# Changing a minibinder against Dialister dihydrofolate reductase

The target is dihydrofolate reductase from Dialister: MSLSIIVARAANGVIGNDNKLIWHLPDDLKIFKSRTMGRPIIMGRKTFESLPKMLPGRVHYVLTGNRAYSVPEGVYVFHTVKELLSALPEGENFIIGGEKTYEAMFPYADKMYITEIEKEYDGDAVFPSFRKEEWKETESVMGKGDPVHRFVTYERVRG

The starting binder has 81 residues: DEEDELGEEIAKEFQKLINLLEKKIKKTKDKKLRKKLKDIKDEIIDLSNKEAFKMLINESIIETADELYAAFDKARKILAE

Structure prediction before any mutation:
């Protein structure tokens, strides 16, 4: 099994505010859907609660410290990163946020799909900083529209 | 297609209006007007997130687009105050 981060972030690292997207990028949403379709998506409680209903074709894995947290049938709940990692199926699994989940899962990620937005935003959630020498940029494609953004793939450098 | 073009047009207007609203909020000292500006900005962001979700689940965005255009018009009126 492998772990991939998928995230859009501002130039100052902001990823959202009040559990909401603060930009409107249709091409980013299309890429998110295309990459995650048919794969497990891993999220924190607040991100899960921000969804009006479950995303079709994606199995939802929710990480929360609340041991009494109740979820609909077909959703999996885990209370530690170790439990979650032990339950992940073979193939690519996607970490979709929020801030605490990115932080907790970052050490285990093999790949990051980052939409690099070339504008600073005010917000209450940020993506963890990382050392660029620990990651290799393997793809970079310019996005369409405003704000200016690039779809960048990072792969973790071994050894 | 028609929904792709609509989504791109909305994204362009969204960013333009958010930029203007943020600038006006920073400059506005009157509490009532500042609250109006913040409220319409929040409404536009909420509608944008609703549209994003519809795209993720393959639902039509035409109804959400209508709501966004109405909110854009409301924002333009408040910006003119």

The site centres on the target loop from Lys20 to Leu25 and the following helix, which carries Pro26, Leu29, Phe32 and Lys33. The binder's first helix lies against target Ile22 to Pro26 and reaches Asp146 and Pro147. Its second runs from target Lys20 past His24 and Leu29 to the loop around Pro52 and Pro56.

All structures and binding effects here are computed predictions, not experimental findings. Each design is made from, and compared with, the best one so far, called the reference.

## Design 1: p.Phe14Glu, p.Asp46Gly and p.Leu56His

With these three changes, the binder likely ranks far below the starting reference. In the reference, Phe14 rests on target Ile22, Trp23 and His24, Asp46 pairs with target Lys20, and Leu56 covers target Leu29 and Phe32. The variant cannot be placed reliably. Making two hydrophobic contacts polar could be responsible, as could trading a salt bridge for a helix-weakening glycine.

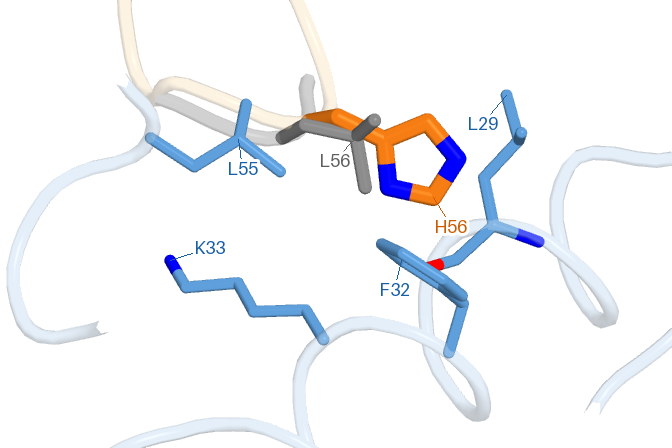
The p.Leu56His change, with the old side chain gray, the new one orange, and target Leu29, Phe32, Lys33 and Leu55 blue. Dashes in these pictures mark polar contacts in a single prediction; a bond that most other predictions lack is treated as absent in the text.

## Design 2: p.Glu51Met

The p.Glu51Met variant's affinity is estimated to be higher than that of the reference. Glu51 both touches and hydrogen-bonds to target His24. Met51 keeps only the packing, while binder Phe53 gains contact with target Leu51. A flexible nonpolar chain apparently suits this side of the histidine ring better than a carboxylate does. This design becomes the reference.

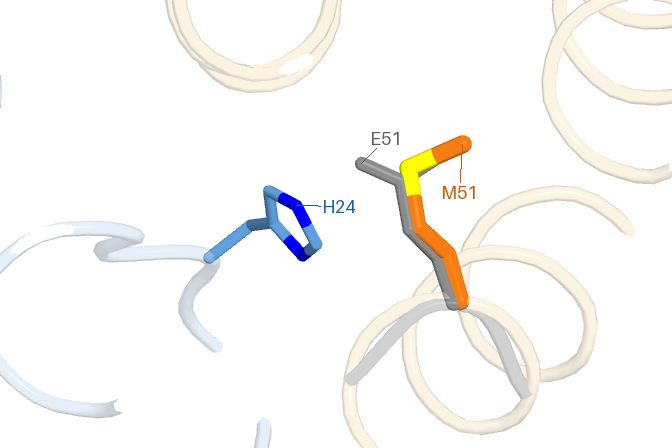
The p.Glu51Met change beside target His24.

## Design 3: p.Gln15Asn

For p.Gln15Asn, the predicted verdict is neutral. Gln15 lies against target Asp146 and Pro147. The shorter Asn15 still touches Pro147 and hydrogen-bonds to the target backbone at His24 and Asp146. New hydrogen bonds replace bonds to water, which may be why they bring no clear gain. The reference stays.

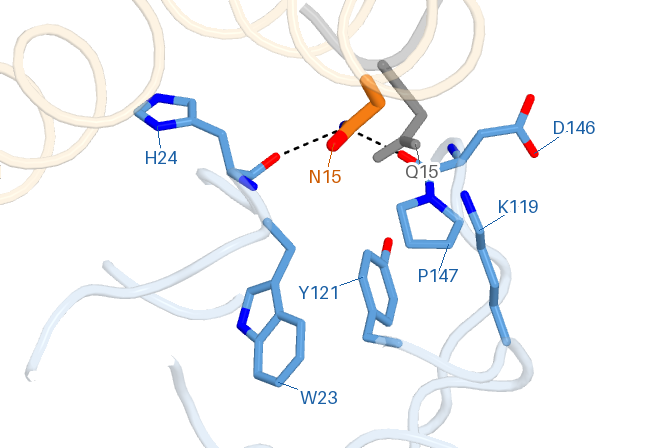
The p.Gln15Asn change near target His24, Asp146 and Pro147.

## Design 4: p.Asp4Met, p.Ser48Asn and p.Met51Leu

With this trio, the binder likely ranks far below the reference. Position 4 exchanges a salt bridge to target Lys30 for contact with target Pro26 and Asp27. Asn48 keeps serine's hydrogen bond to target His24 and adds one to the Trp23 backbone. Binder Leu51 still touches that histidine, and the backbone of binder Gly7 now bonds to it. These contacts look reasonable and do not explain so large a loss.

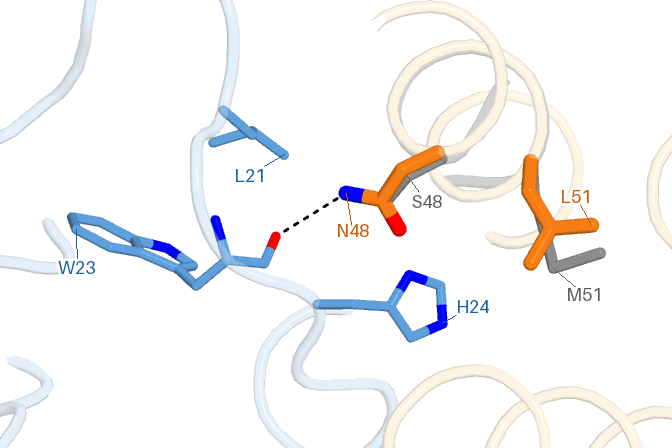
The p.Ser48Asn and p.Met51Leu changes beside target Leu21, Trp23 and His24.

## Design 5: p.Ala11Ile, p.Asp46Tyr and p.Met55Val

This variant's affinity is estimated to be far lower than that of the reference. Ala11 sits against target Pro26, Asp46 pairs with target Lys20, and Met55 spans target Pro26 and Leu29. No trustworthy complex emerges after the changes. Crowding at position 11, the missing charge and two new beta-branched residues in helices are all plausible causes.

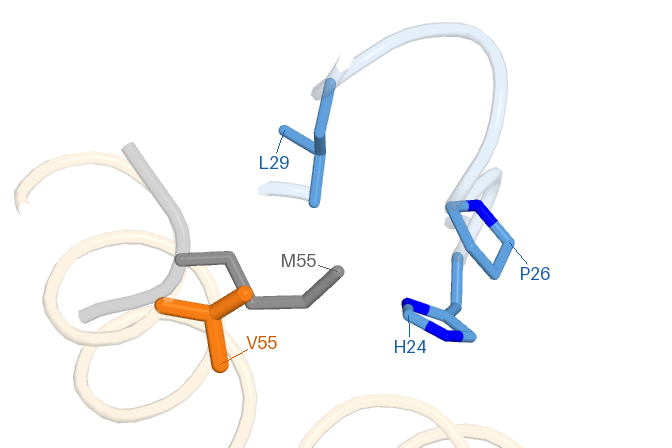
The p.Met55Val change near target His24, Pro26 and Leu29.

## Design 6: p.Met55Glu

For p.Met55Glu, the computed verdict is a loss. Glu55 retains methionine's contact with target Leu29 and gains a backbone hydrogen bond to target Lys33, but no longer reaches target Pro26. In this setting, that bond probably fails to repay the lost packing and the cost of a charge beside a nonpolar patch.

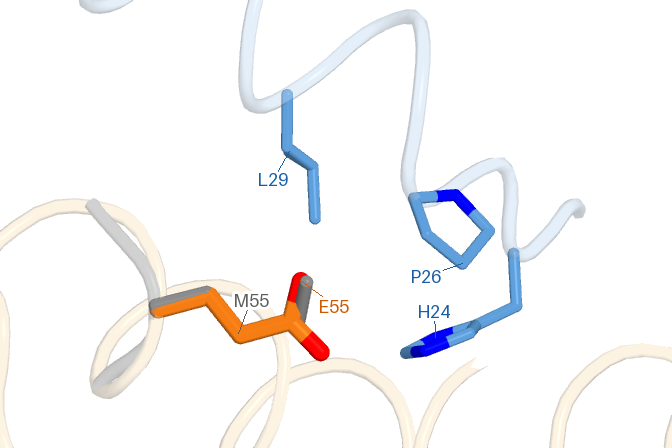
The p.Met55Glu change near target His24, Pro26 and Leu29.

## Design 7: p.Phe14Tyr, p.Ile45Phe and p.Asn49Asp

With these changes, the binder likely falls far below the reference. All three original residues face one target loop: Phe14 meets its Trp23 and His24, Ile45 its Lys20, and Asn49 its Lys20 and Leu21, with a hydrogen bond to the Leu21 backbone. The variant's placement is uncertain. The larger side chains may not fit, and aspartate cannot donate a hydrogen bond as asparagine does.

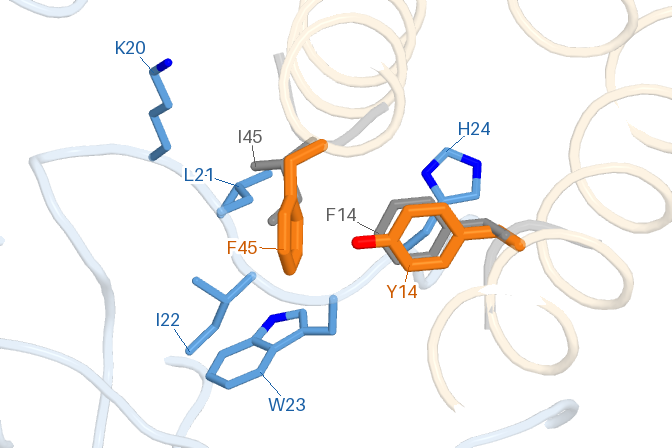
The p.Phe14Tyr and p.Ile45Phe changes along target Lys20 to His24.

## Design 8: p.Glu8Tyr, p.Ser48Asp and p.Asn58Gln

The estimated affinity of this combination is far lower than the reference's. Beforehand, Glu8 only grazes target Pro26, Ser48 hydrogen-bonds to target His24, and Asn58 to target Lys33. Changing the charge or reach of those bonding residues might be costly, but without a dependable model of the complex the cause stays open.

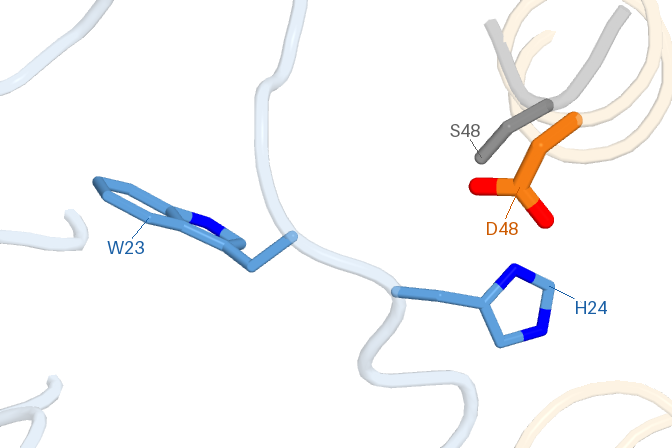
The p.Ser48Asp change beside target Trp23 and His24.

## Design 9: p.Ile10Val, p.Gln15Asn and p.Ser48Asp

For this set, the predicted verdict is a large loss. Asn15 makes the same contacts as when it is tried alone to neutral effect, so suspicion falls on the other changes. Asp48 keeps the hydrogen bond to target His24 and presses against it, perhaps partly burying a charge. Position 10 has no lasting target contact either way, though valine could loosen the binder's own packing.

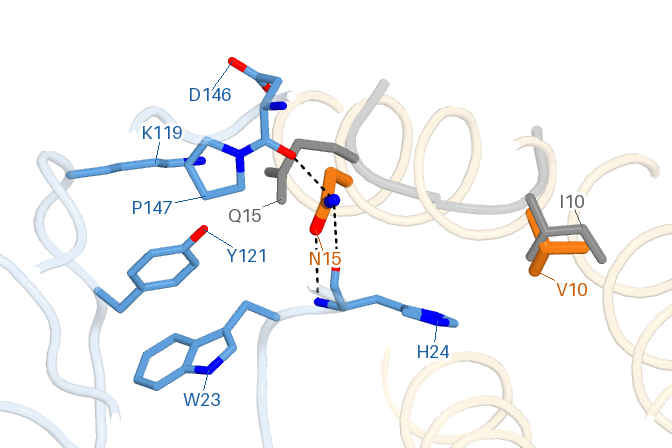
The p.Gln15Asn and p.Ile10Val changes with target His24, Asp146 and Pro147.

## Design 10: p.Ala52Asp, p.Leu56Gln and p.Glu59Ala

With these three, the binder likely ranks far beneath the reference. Ala52 and Leu56 both touch target Leu29, Leu56 also meets target Phe32, and Glu59 pairs with target Lys53. The variant finds no convincing position on the target. Presumably polar groups suit that hydrophobic patch poorly, and removing the salt bridge may add to the cost.

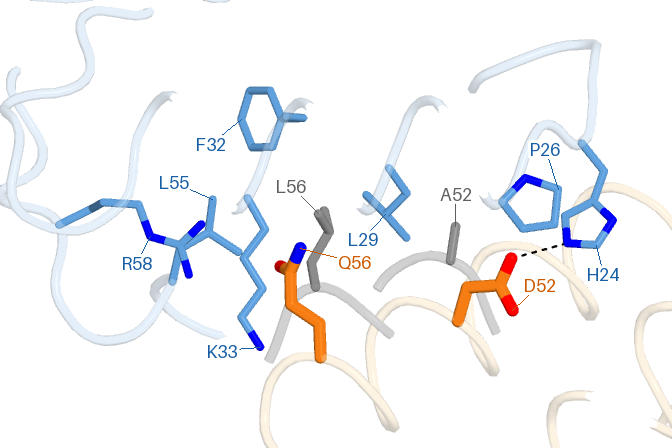
The p.Leu56Gln and p.Ala52Asp changes near target His24, Leu29 and Phe32.

## Design 11: p.Gln15Asn, p.Ala52Ile and p.Met55Glu

This variant's affinity is estimated to be higher than that of the reference. Where Ala52 touches only target Leu29, Ile52 also reaches target Leu21 and His24. Asn15 repeats its bonds to the target backbone. Glu55 behaves as in design 6 but adds a hydrogen bond to target His24. Elsewhere, Glu8 settles onto target Pro26, and Leu56 onto target Lys33 and Leu55.

Alone, Asn15 is neutral and Glu55 unfavorable, so a reasonable inference is that Ile52 fills spare room and perhaps alters the setting for Glu55. It is never tested alone, however, so the gain belongs to the combination. All three changes carry forward.

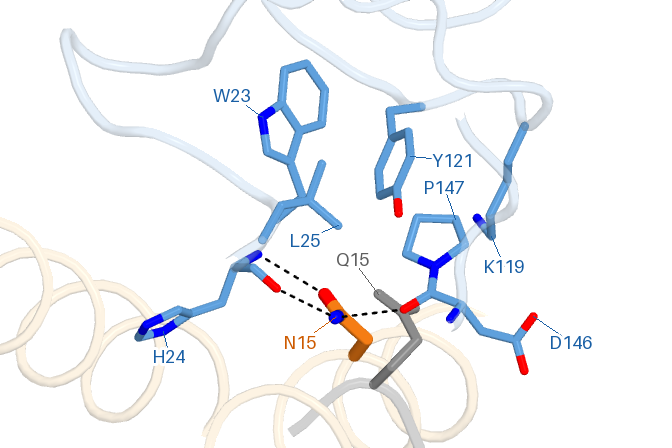
The p.Gln15Asn change among target His24, Leu25, Asp146 and Pro147.

## Design 12: p.Gly7Ala, p.Ile57Val and p.Asn58Asp

For these changes, the computed verdict is a gain. Asp58 turns a hydrogen bond with target Lys33 into a salt bridge. Ala7, like glycine, only brushes target Pro26, but alanine generally steadies a helix. Val57 keeps target Pro56 while giving up target Lys53 and Leu55, and binder Leu56 loses its newly gained contacts. Charge pairing and helix stability may outweigh the reduced packing, though the changes are not separated. This is the new reference.

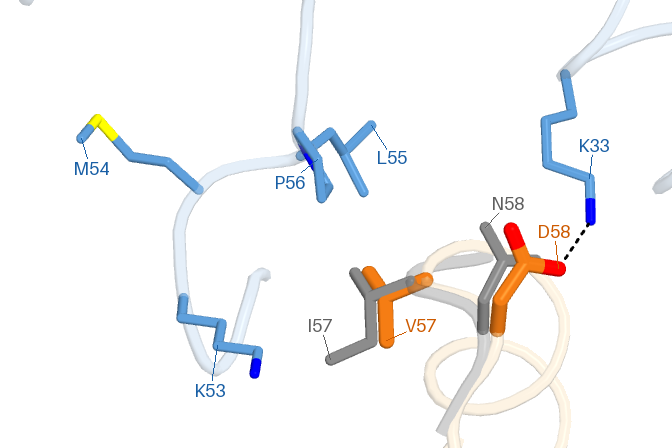
The p.Ile57Val and p.Asn58Asp changes with target Lys33, Lys53, Leu55 and Pro56.

## Design 13: p.Glu8Val

With p.Glu8Val, the binder likely ranks alongside the reference. Both side chains lean on target Pro26, which suggests that a little aliphatic surface is enough here and the charge matters little. The reference keeps Glu8.

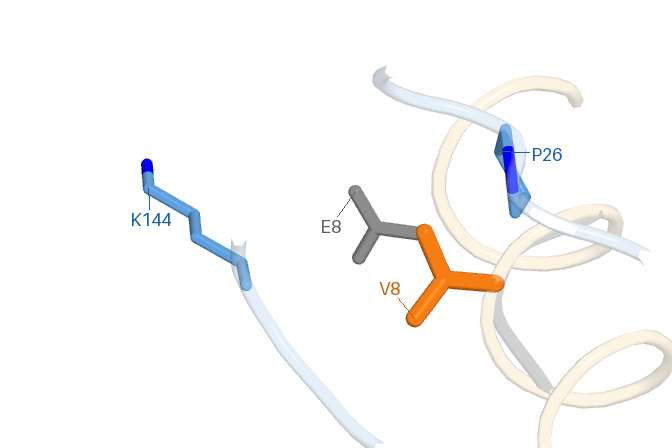
The p.Glu8Val change near target Pro26 and Lys144.

## Design 14: p.Asp4Ala

The p.Asp4Ala variant's affinity is estimated to be close to that of the reference. The salt bridge to target Lys30 shrinks to a glancing contact, while binder Leu56 regains target Lys33. A charge pair near the binder's end is probably well solvated and worth little. Asp4 stays.

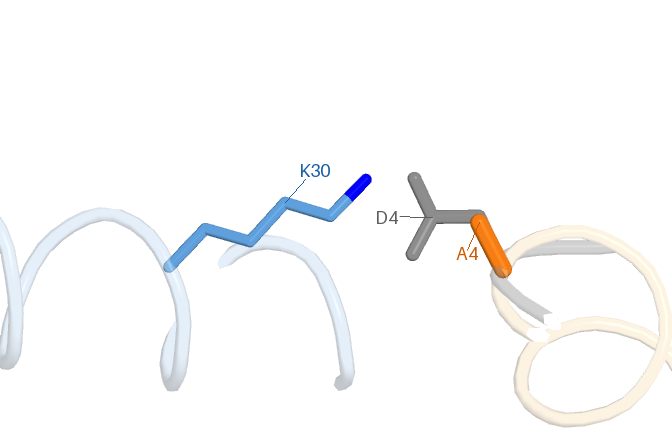
The p.Asp4Ala change beside target Lys30.

## Design 15: p.Leu56Tyr

For p.Leu56Tyr, the predicted verdict is a loss. Tyrosine covers target Leu29 and Phe32 as leucine does, but the backbone of binder Glu55 loses its hydrogen bond to target Lys33. The larger ring may nudge the end of the helix out of position.

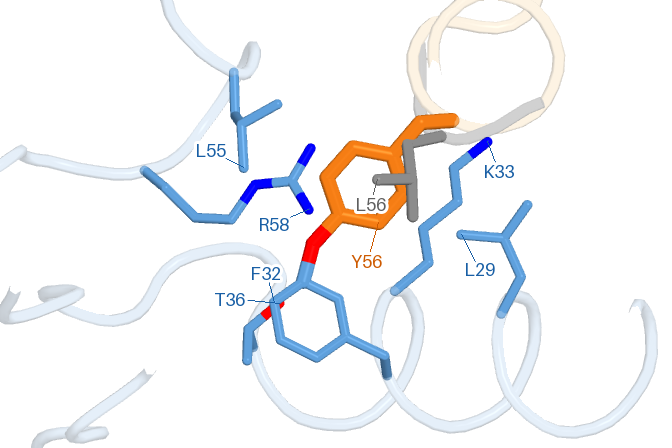
The p.Leu56Tyr change among target Leu29, Phe32, Lys33 and Arg58.

## Design 16: p.Phe53Val, p.Glu55Ile and p.Val57Met

With this combination, the binder likely ranks far below the reference. Phe53 spans target Leu51, Pro52, Lys53 and Leu55, whereas valine reaches only Pro52. Ile55 cannot keep glutamate's hydrogen bond to target His24, and binder Leu56 exchanges target Leu29 for Lys33. Met57 spreads along target Pro52 to Pro56, but that wider contact apparently cannot offset the losses.

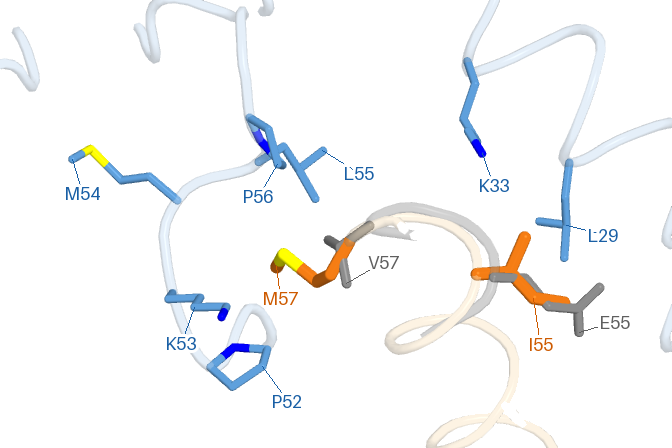
The p.Val57Met and p.Glu55Ile changes with target Leu29, Lys33 and Pro52 to Pro56.

## The final design

Design 12 is the best overall. It is predicted to bind far better than the start, with a confidently modelled interface, and carries p.Gly7Ala, p.Gln15Asn, p.Glu51Met, p.Ala52Ile, p.Met55Glu, p.Ile57Val and p.Asn58Asp.

Its sequence is: DEEDELAEEIAKEFNKLINLLEKKIKKTKDKKLRKKLKDIKDEIIDLSNKMIFKELVDESIIETADELYAAFDKARKILAE

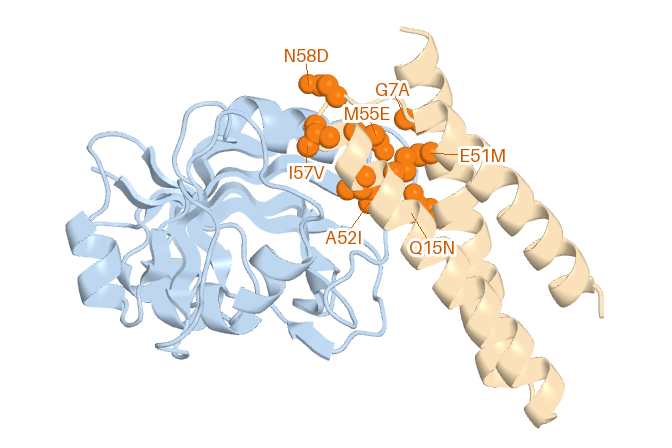
The whole final complex, with the target pale blue, the binder pale orange and side chains that differ from the start as orange spheres.

## What this target wants from a binder

The predictions favor a closely fitted hydrophobic face on the second helix: Met51 on target His24, Ile52 between target Leu21, His24 and Leu29, Phe53 across the target loop around Pro52, and Leu56 on target Leu29 and Phe32. Single changes support methionine over glutamate at 51 and leucine over tyrosine at 56. The case for the others, and for Phe14 against target Trp23 and His24, rests on combined changes.

Around that face, the favored design has Ser48 bonding to target His24, Asn49 to the target Leu21 backbone, and acids at 46, 58 and 59 facing target Lys20, Lys33 and Lys53. Glu55 is favored only in the company of Ile52 and Asn15. Binder positions 4, 8 and 15 tolerate the single changes tried.

The predictions argue against combinations that put polar groups at binder positions 14, 52 or 56, shrink Phe53, enlarge Ser48 or remove Asp46. They also give no automatic reward for extra contacts, so the fit and chemistry of each side chain are the better guide.